Scientist: The target is a PilZ domain-containing protein from Hydrogenovibrio, possibly just one domain of it: MLFNNPSVHTERAARVRGQTVTVDAVLTEISISGVVVISPKRASIGTRVEVFFEIPAKGYFRELSTTGFVEHFHSADNGFLLGIRFEDVPDEIKDYIQDFIDYKERLHQLGKKTHHKPDNS

The starting nanobody, numbered sequentially along its chain, is: DVQLVESGGGLVQPGGSLRLSCAASESTASRYSRAWYRQGPGEQRELVAVIAVNGITAYADSVKGRFTISRDNAKNMVYLLMSNLRPEDTAVYYCNRLFQEPWGQGTQVTVSS

Structure prediction before any mutation:
Amino acid sequence: MLFNNPSVHTERAARVRGQTVTVDAVLTEISISGVVVISPKRASIGTRVEVFFEIPAKGYFRELSTTGFVEHFHSADNGFLLGIRFEDVPDEIKDYIQDFIDYKERLHQLGKKTHHKPDNS
Amino acid sequence: DVQLVESGGGLVQPGGSLRLSCAASESTASRYSRAWYRQGPGEQRELVAVIAVNGITAYADSVKGRFTISRDNAKNMVYLLMSNLRPEDTAVYYCNRLFQEPWGQGTQVTVSS
């Protein structure tokens, strides 16, 4: 499974660099194990890519990059959905991604109004 | 932690239609991308449709133009409208968050003349 860890939804600019081309894409899901992007160009399953994105983490916007493999490809309304599994992510980058995930969870809890979720701890 | 209850499957003739439903917790339906998967006899489970939090949809090539994923956040429901069904669409269909476990029991769709 692409996400072995918690993930969050986002809508941020990203770039995906393949062997011959780099495309502007939209980052839509992120976890410490991988990302989902909407890309204007298709990519074959198994393609090694580098993904560039920016997230707020540990008090600053962090410009991050990591390599991975395309594991999933699907046609979307405005391009192609790519599921990209990270290979060997440095601990520092994992920490930034985890901080971003924790931040998004804190925002969700602050936005909660009347619904109780006793099991979401 | 979230129970996923798929329903709406059944036996249908080729060319027919079915609508599958997926009930989920309120916190799951609006926060995460949701997806339908299917697993045919002797096959690996495949992702067939995605609906993202922002409303973008994505489909496997084999179902594009025939299947429509949708959601109702007020009811915490995700749907898969399947039209122009073919025998190769026969499978157990599962819903979940995109790329997450665990799996529910699924709902059987059988397309047979």

Colleague: Every structure and outcome here is a model's prediction, plausible but unverified by measurement.

Scientist: The first candidate is R97M, in the binder's CDR3, where Arg97 only grazes the target's Ser7. Is it predicted to be neutral for binding?

Colleague: No, it is predicted to be highly detrimental, and the model cannot place the variant reliably. Losing so faint a contact doesn't explain that. Methionine keeps much of the length but lacks the charge and hydrogen-bond donors, which may matter here.

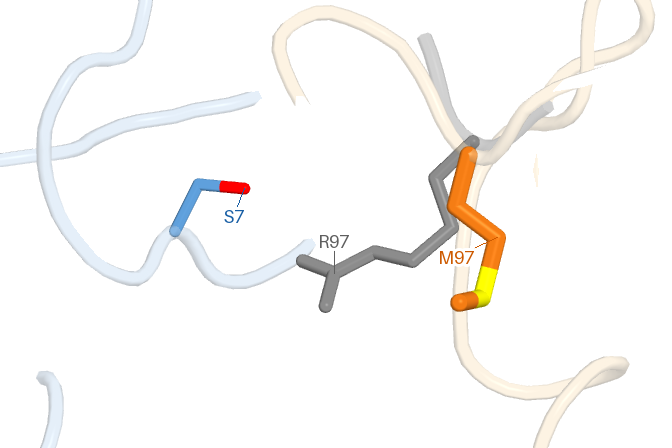
R97M laid onto the earlier pose near target Ser7, with the old side chain gray, the new one orange and target residues blue. Dashes in these pictures mark polar contacts in a single prediction; the text follows the consensus of the predictions, so the two can differ.

Scientist: Also in CDR3, Gln100 brushes the target's Met1, Phe3, Asn5 and Ser7. What does Q100R do to the modelled strength of the complex?

Colleague: It weakens it, and no dependable pose emerges. A longer, charged side chain may sit poorly beside the target's N-terminal loop.

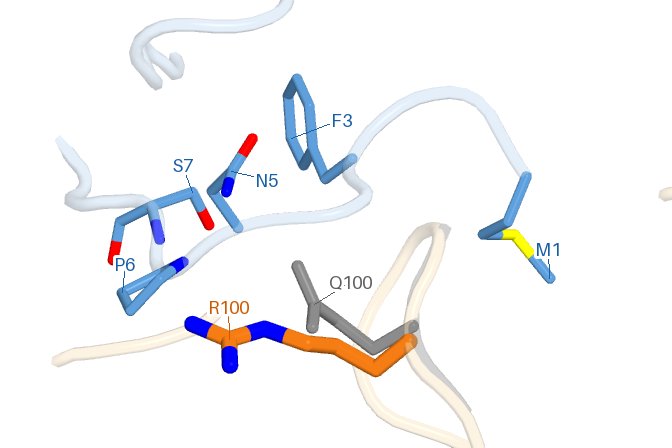
Q100R laid onto the earlier pose, with target Met1, Phe3, Asn5, Pro6 and Ser7.

Scientist: In CDR2, Val53 rests against the target's His9. Does V53A reduce the predicted affinity?

Colleague: Yes, predicted affinity decreases, and the binder's placement becomes uncertain. Alanine's lone methyl group probably covers too little of the histidine ring. The starting design remains the running best.

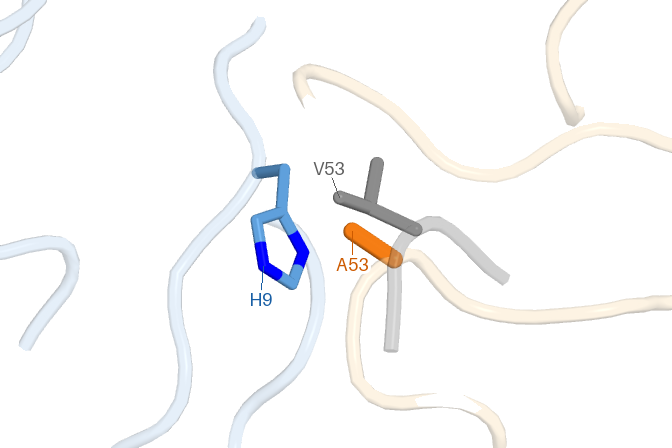
V53A beside the target's His9.

Scientist: Thr57 in CDR2 hydrogen-bonds to the target's Asp77, including backbone to backbone. Is the T57V variant predicted to bind less well than the running best?

Colleague: No, comparable binding is predicted, and the replacement is not kept. Valine has threonine's shape without the hydroxyl, and makes only light contact with target Ser75, Ala76 and Asp77. Those hydrogen bonds apparently add little, perhaps because water can satisfy the same groups.

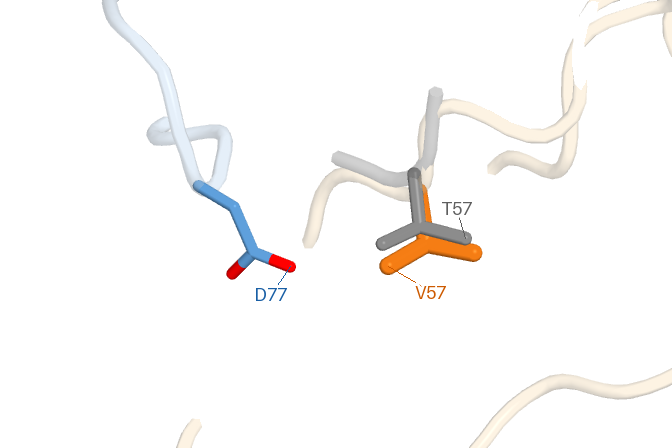
T57V beside the target's Asp77.

Scientist: Arg31 in CDR1 forms a salt bridge with the target's Glu105, and both hydrogen-bonds to and lies against its His108. Is R31G a neutral change in the predictions?

Colleague: No, it is predicted to be beneficial, and becomes the running best. Gly31 merely skims target His9 and His108, but the binder's Tyr32 now hydrogen-bonds to Glu105 and leans on His108. Removing the long side chain may let the loop settle differently, with the neighbor taking over its partners.

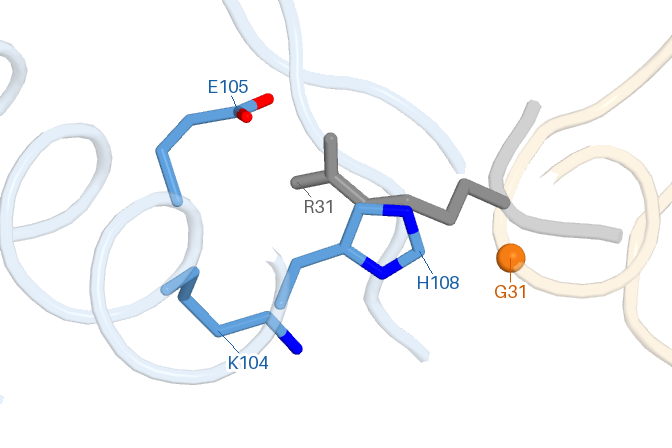
R31G with the target's Lys104, Glu105 and His108.

Scientist: With Gly31 so lightly engaged at target His9 and His108, what does G31L do to the complex's computed strength?

Colleague: It weakens it greatly, leaving no trustworthy pose. The loop may have trouble accommodating leucine in this particular design, though the contacts don't establish a cause. Glycine stays.

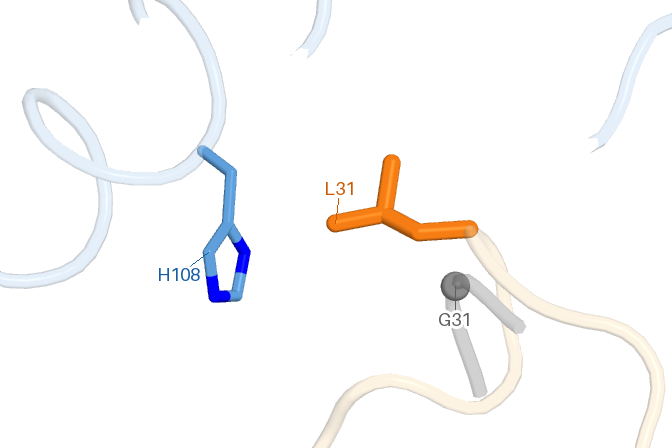
G31L near the target's His108.

Scientist: Ser33 in CDR1 hydrogen-bonds to the target's Glu29. Does S33N reduce the modelled affinity?

Colleague: No, modelled affinity increases, so the running best now carries R31G/S33N. Asn33 still bonds to Glu29 and also reaches the target's Thr28, including its backbone. An amide extends further than a hydroxyl and offers separate donor and acceptor groups, which probably suits this polar stretch of strand. Elsewhere, binder Leu98 gains contact with target Val36, while binder Tyr32 loses its bond to Glu105 and binder Asp61 loses a salt bridge to target Arg42.

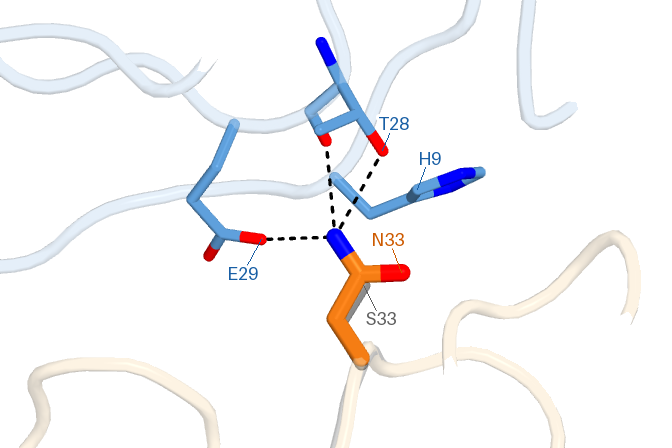
S33N with the target's His9, Thr28 and Glu29.

Scientist: G31L comes up again, now with Asn33 present and Gly31 grazing the target's His9 and Asn120. Is weaker binding predicted than for the running best?

Colleague: No, this time comparable binding is predicted. Leu31 nestles against target His108, Pro118 and Asn120, with a backbone hydrogen bond to Asn120, and binder Ile56 meets target Ile38. Only residue 33 differs from the earlier leucine candidate, so Asn33 may anchor the loop well enough to tolerate the bulk. The added contacts bring no clear gain, and glycine is retained.

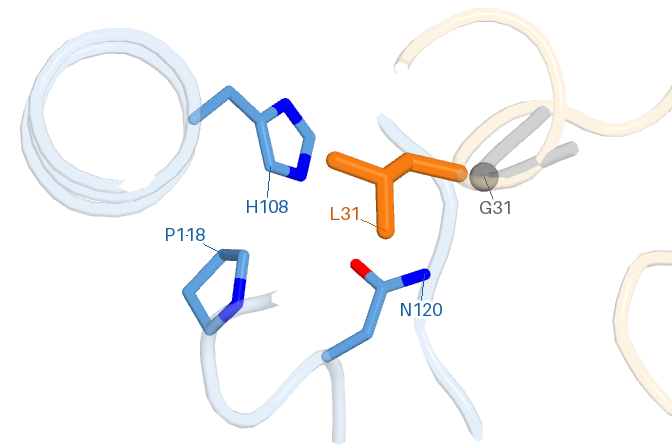
G31L with the target's His108, Pro118 and Asn120.

Scientist: In the running best, CDR2's Ile56 has only glancing contact with target Ala76 and Asn78. Is I56V expected to be neutral for binding?

Colleague: Yes, it is predicted to be neutral, and is not adopted. Val56 sits against target Ile38. Both side chains are branched and hydrophobic, and either seems adequate here.

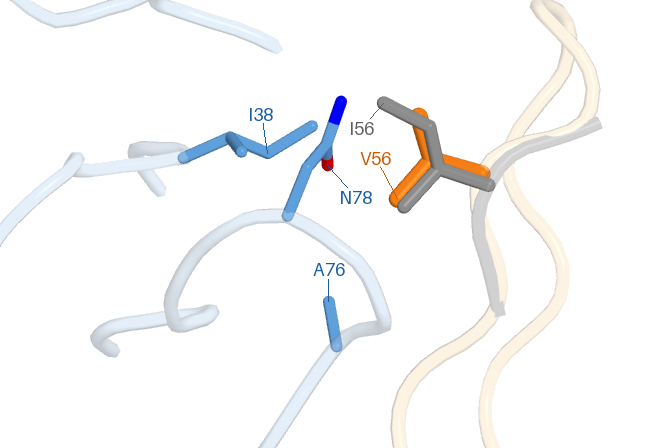
I56V with the target's Ile38, Ala76 and Asn78.

Scientist: Tyr32 in CDR1 lies against the target's His108 and hydrogen-bonds to it. What does Y32L do to the predicted strength of the complex?

Colleague: Nothing notable, so tyrosine stays. Leu32 has no persistent target contact, while binder Ile56 again meets target Ile38. With Asn33 in place, the tyrosine's hold on His108 appears dispensable, although the Ile56 contact could be compensating.

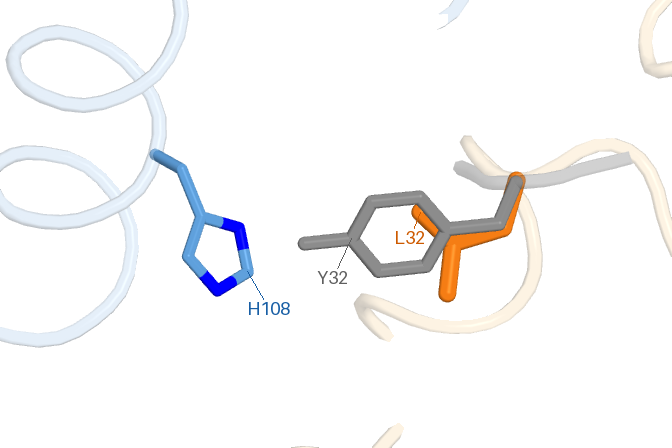
Y32L near the target's His108.

Scientist: Ala58 in CDR2 tucks against the target's His74, Ala76 and Leu81. Does A58V lower the computed affinity?

Colleague: Yes, computed affinity drops sharply, and the model finds no convincing arrangement. Alanine probably fills the available space already. Valine branches right next to the backbone, so it could push the binder away from those target strands.

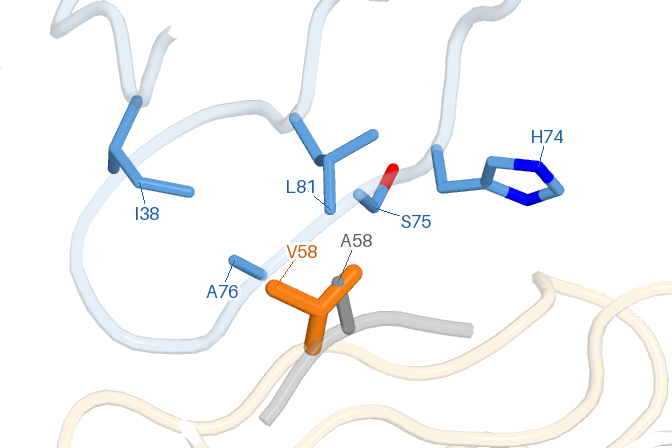
A58V with the target's Ile38, His74, Ser75, Ala76 and Leu81.

Scientist: Leu98 in CDR3 presses against the target's Val36. Would the L98Q variant be expected to bind less well than the running best?

Colleague: Yes, much weaker binding is predicted, with no reliable pose. Glutamine is roughly leucine's size, so polarity is the likelier problem. Burying an amide against valine means shedding water without finding a hydrogen-bond partner.

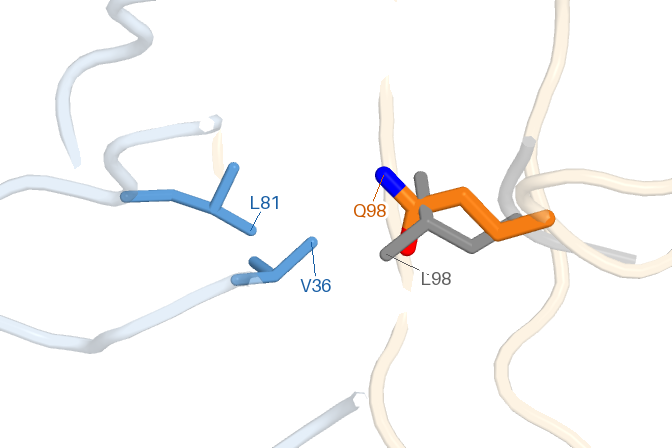
L98Q laid onto the earlier pose, with target Val36 and Leu81.

Scientist: Back in CDR2, Val53 still contacts the target's His9. Is V53F neutral as far as predicted binding goes?

Colleague: No, it is predicted to be very detrimental. The binder adopts a different pose, with Phe53 against target Asp24, Ala25 and Val26. Taken with the alanine result, this suggests a size preference beside His9, where alanine is too small and phenylalanine too large. Valine stays.

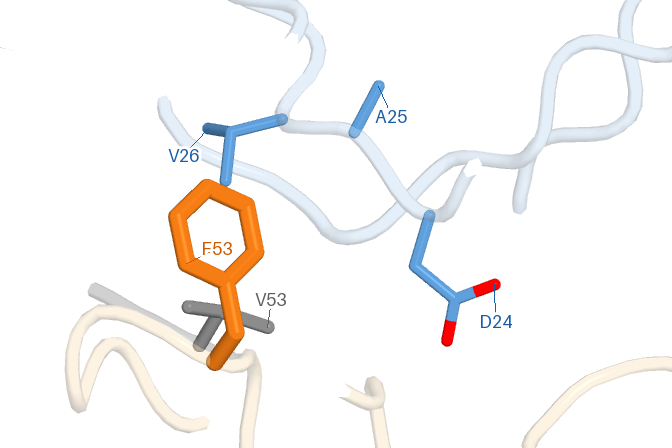
V53F with the old binder laid onto the new pose, showing target Asp24, Ala25 and Val26.

Scientist: Gly31 in CDR1 still only brushes target His9 and Asn120. What does G31H do to the modelled strength of the complex?

Colleague: Nothing notable. His31 rests on the target's His108 and hydrogen-bonds to it, and binder Ile56 picks up target Ile38. As with leucine, a side chain is tolerated here alongside Asn33, but engaging His108 seems to earn little. The running best keeps glycine.

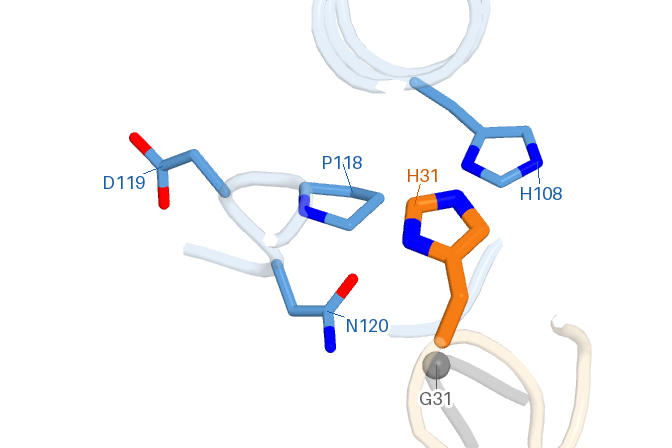
G31H with the target's His108, Pro118, Asp119 and Asn120.

Scientist: Ala52 in CDR2 has no lasting contact with the target. Does A52L reduce the predicted affinity?

Colleague: No, predicted affinity increases, and the running best becomes R31G/S33N/A52L. Leu52 reaches the target's Thr28 and Ile38. It probably fills a gap that alanine leaves open, burying nonpolar surface on those strands. That contrasts with binder position 58, where alanine already touches the target and enlargement appears costly.

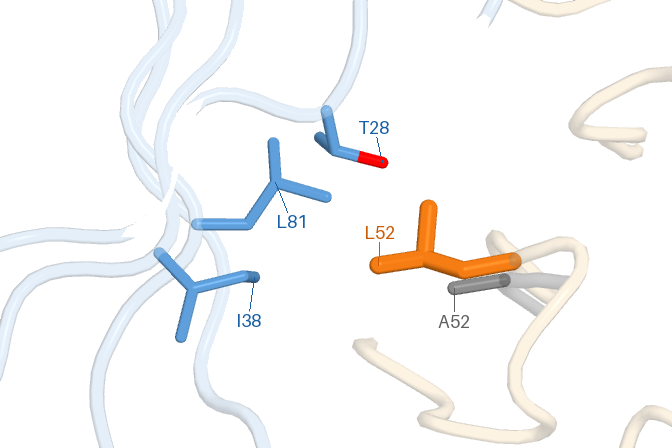
A52L with the target's Thr28, Ile38 and Leu81.

Scientist: Q100R returns in this newer design, where Gln100 of CDR3 hydrogen-bonds to target Ser7. Is this variant predicted to bind less well than the running best?

Colleague: Yes, weaker binding is predicted, so glutamine stays. Arg100 bonds to the backbone of Ser7, but the binder's Arg97 loses a salt bridge with target Glu29. A second arginine so close may disturb the first. Both Q100R candidates point to a poor fit for a long, positive side chain here.

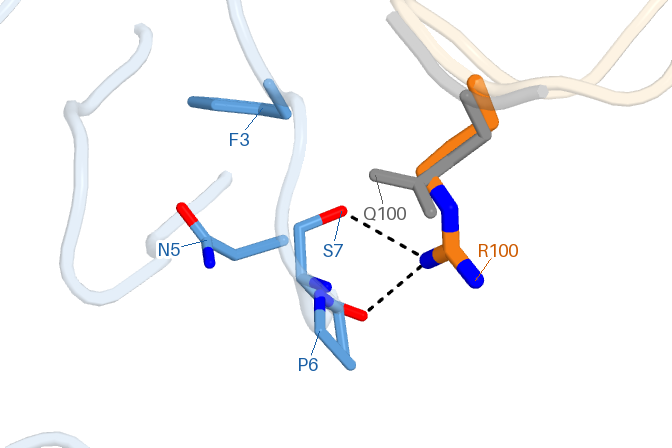
Q100R with the target's Phe3, Asn5, Pro6 and Ser7.

Scientist: Asn54 in CDR2 hydrogen-bonds to the target's Glu11. Is N54S a neutral change for computed binding?

Colleague: Yes, it is computed to be neutral, and is not carried forward. The shorter serine hardly reaches Glu11. That bond to a target loop seems to contribute little, perhaps because it competes with water.

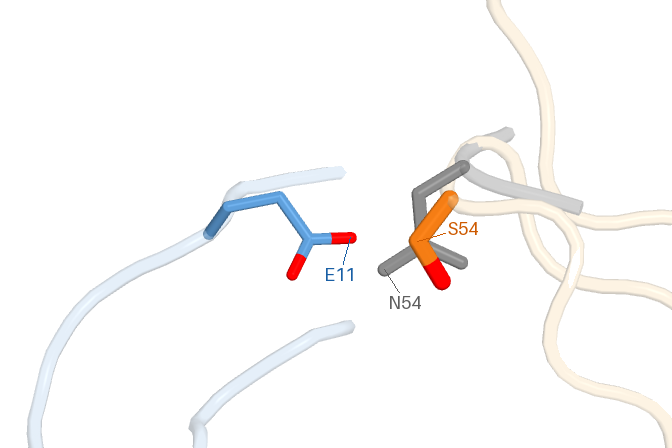
N54S beside the target's Glu11.

Scientist: Phe99 in CDR3 nestles among the target's Met1, Leu2, Phe3, Val36 and His72. What does F99R do to the predicted strength of the complex?

Colleague: It weakens it severely, and the model no longer settles on a pose. The aromatic ring probably anchors the binder in this largely hydrophobic pocket, where arginine would bury a charge with no acidic partner among those residues. Phenylalanine stays.

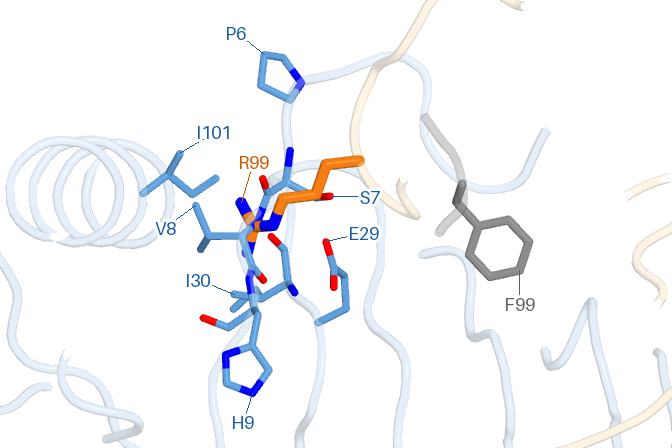
F99R laid onto the earlier pose, with target Pro6, Ser7, Val8, His9, Glu29, Ile30 and Ile101.

Scientist: Which design comes out best overall?

Colleague: The one carrying R31G/S33N/A52L, which is predicted to bind far better than the start and has a confidently modelled interface. Its sequence is: DVQLVESGGGLVQPGGSLRLSCAASESTASGYNRAWYRQGPGEQRELVAVILVNGITAYADSVKGRFTISRDNAKNMVYLLMSNLRPEDTAVYYCNRLFQEPWGQGTQVTVSS

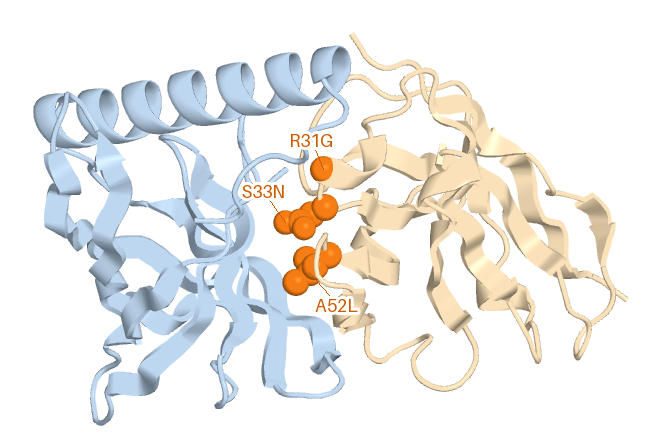
The whole final complex, with the target pale blue, the binder pale orange and side chains that differ from the start as orange spheres.

Scientist: So what does this target want from a binder?

Colleague: The predictions favor a close hydrophobic fit. Binder Phe99 belongs in the pocket formed by the target's N-terminus, Val36 and His72, with Leu98 also against Val36. In CDR2 they favor leucine at 52 to reach target Thr28 and Ile38, a medium-sized valine at 53 against target His9, and a small alanine at 58 facing target His74, Ala76 and Leu81.

The favored polar contacts center on the target's Glu29. Binder Asn33 bonds to it and to target Thr28, while binder Arg97 forms a salt bridge with it in the final design. Binder Gln100 bonds to nearby target Ser7. Glycine is enough at binder position 31, and positions 32, 54, 56 and 57 tolerate the replacements tried, even where hydrogen bonds disappear.

The predictions argue against the polar or charged replacements at binder positions 98 and 99, extra bulk at 58, a much smaller or larger residue at 53, methionine at 97, arginine at 100, and leucine at 31 without Asn33 to support it.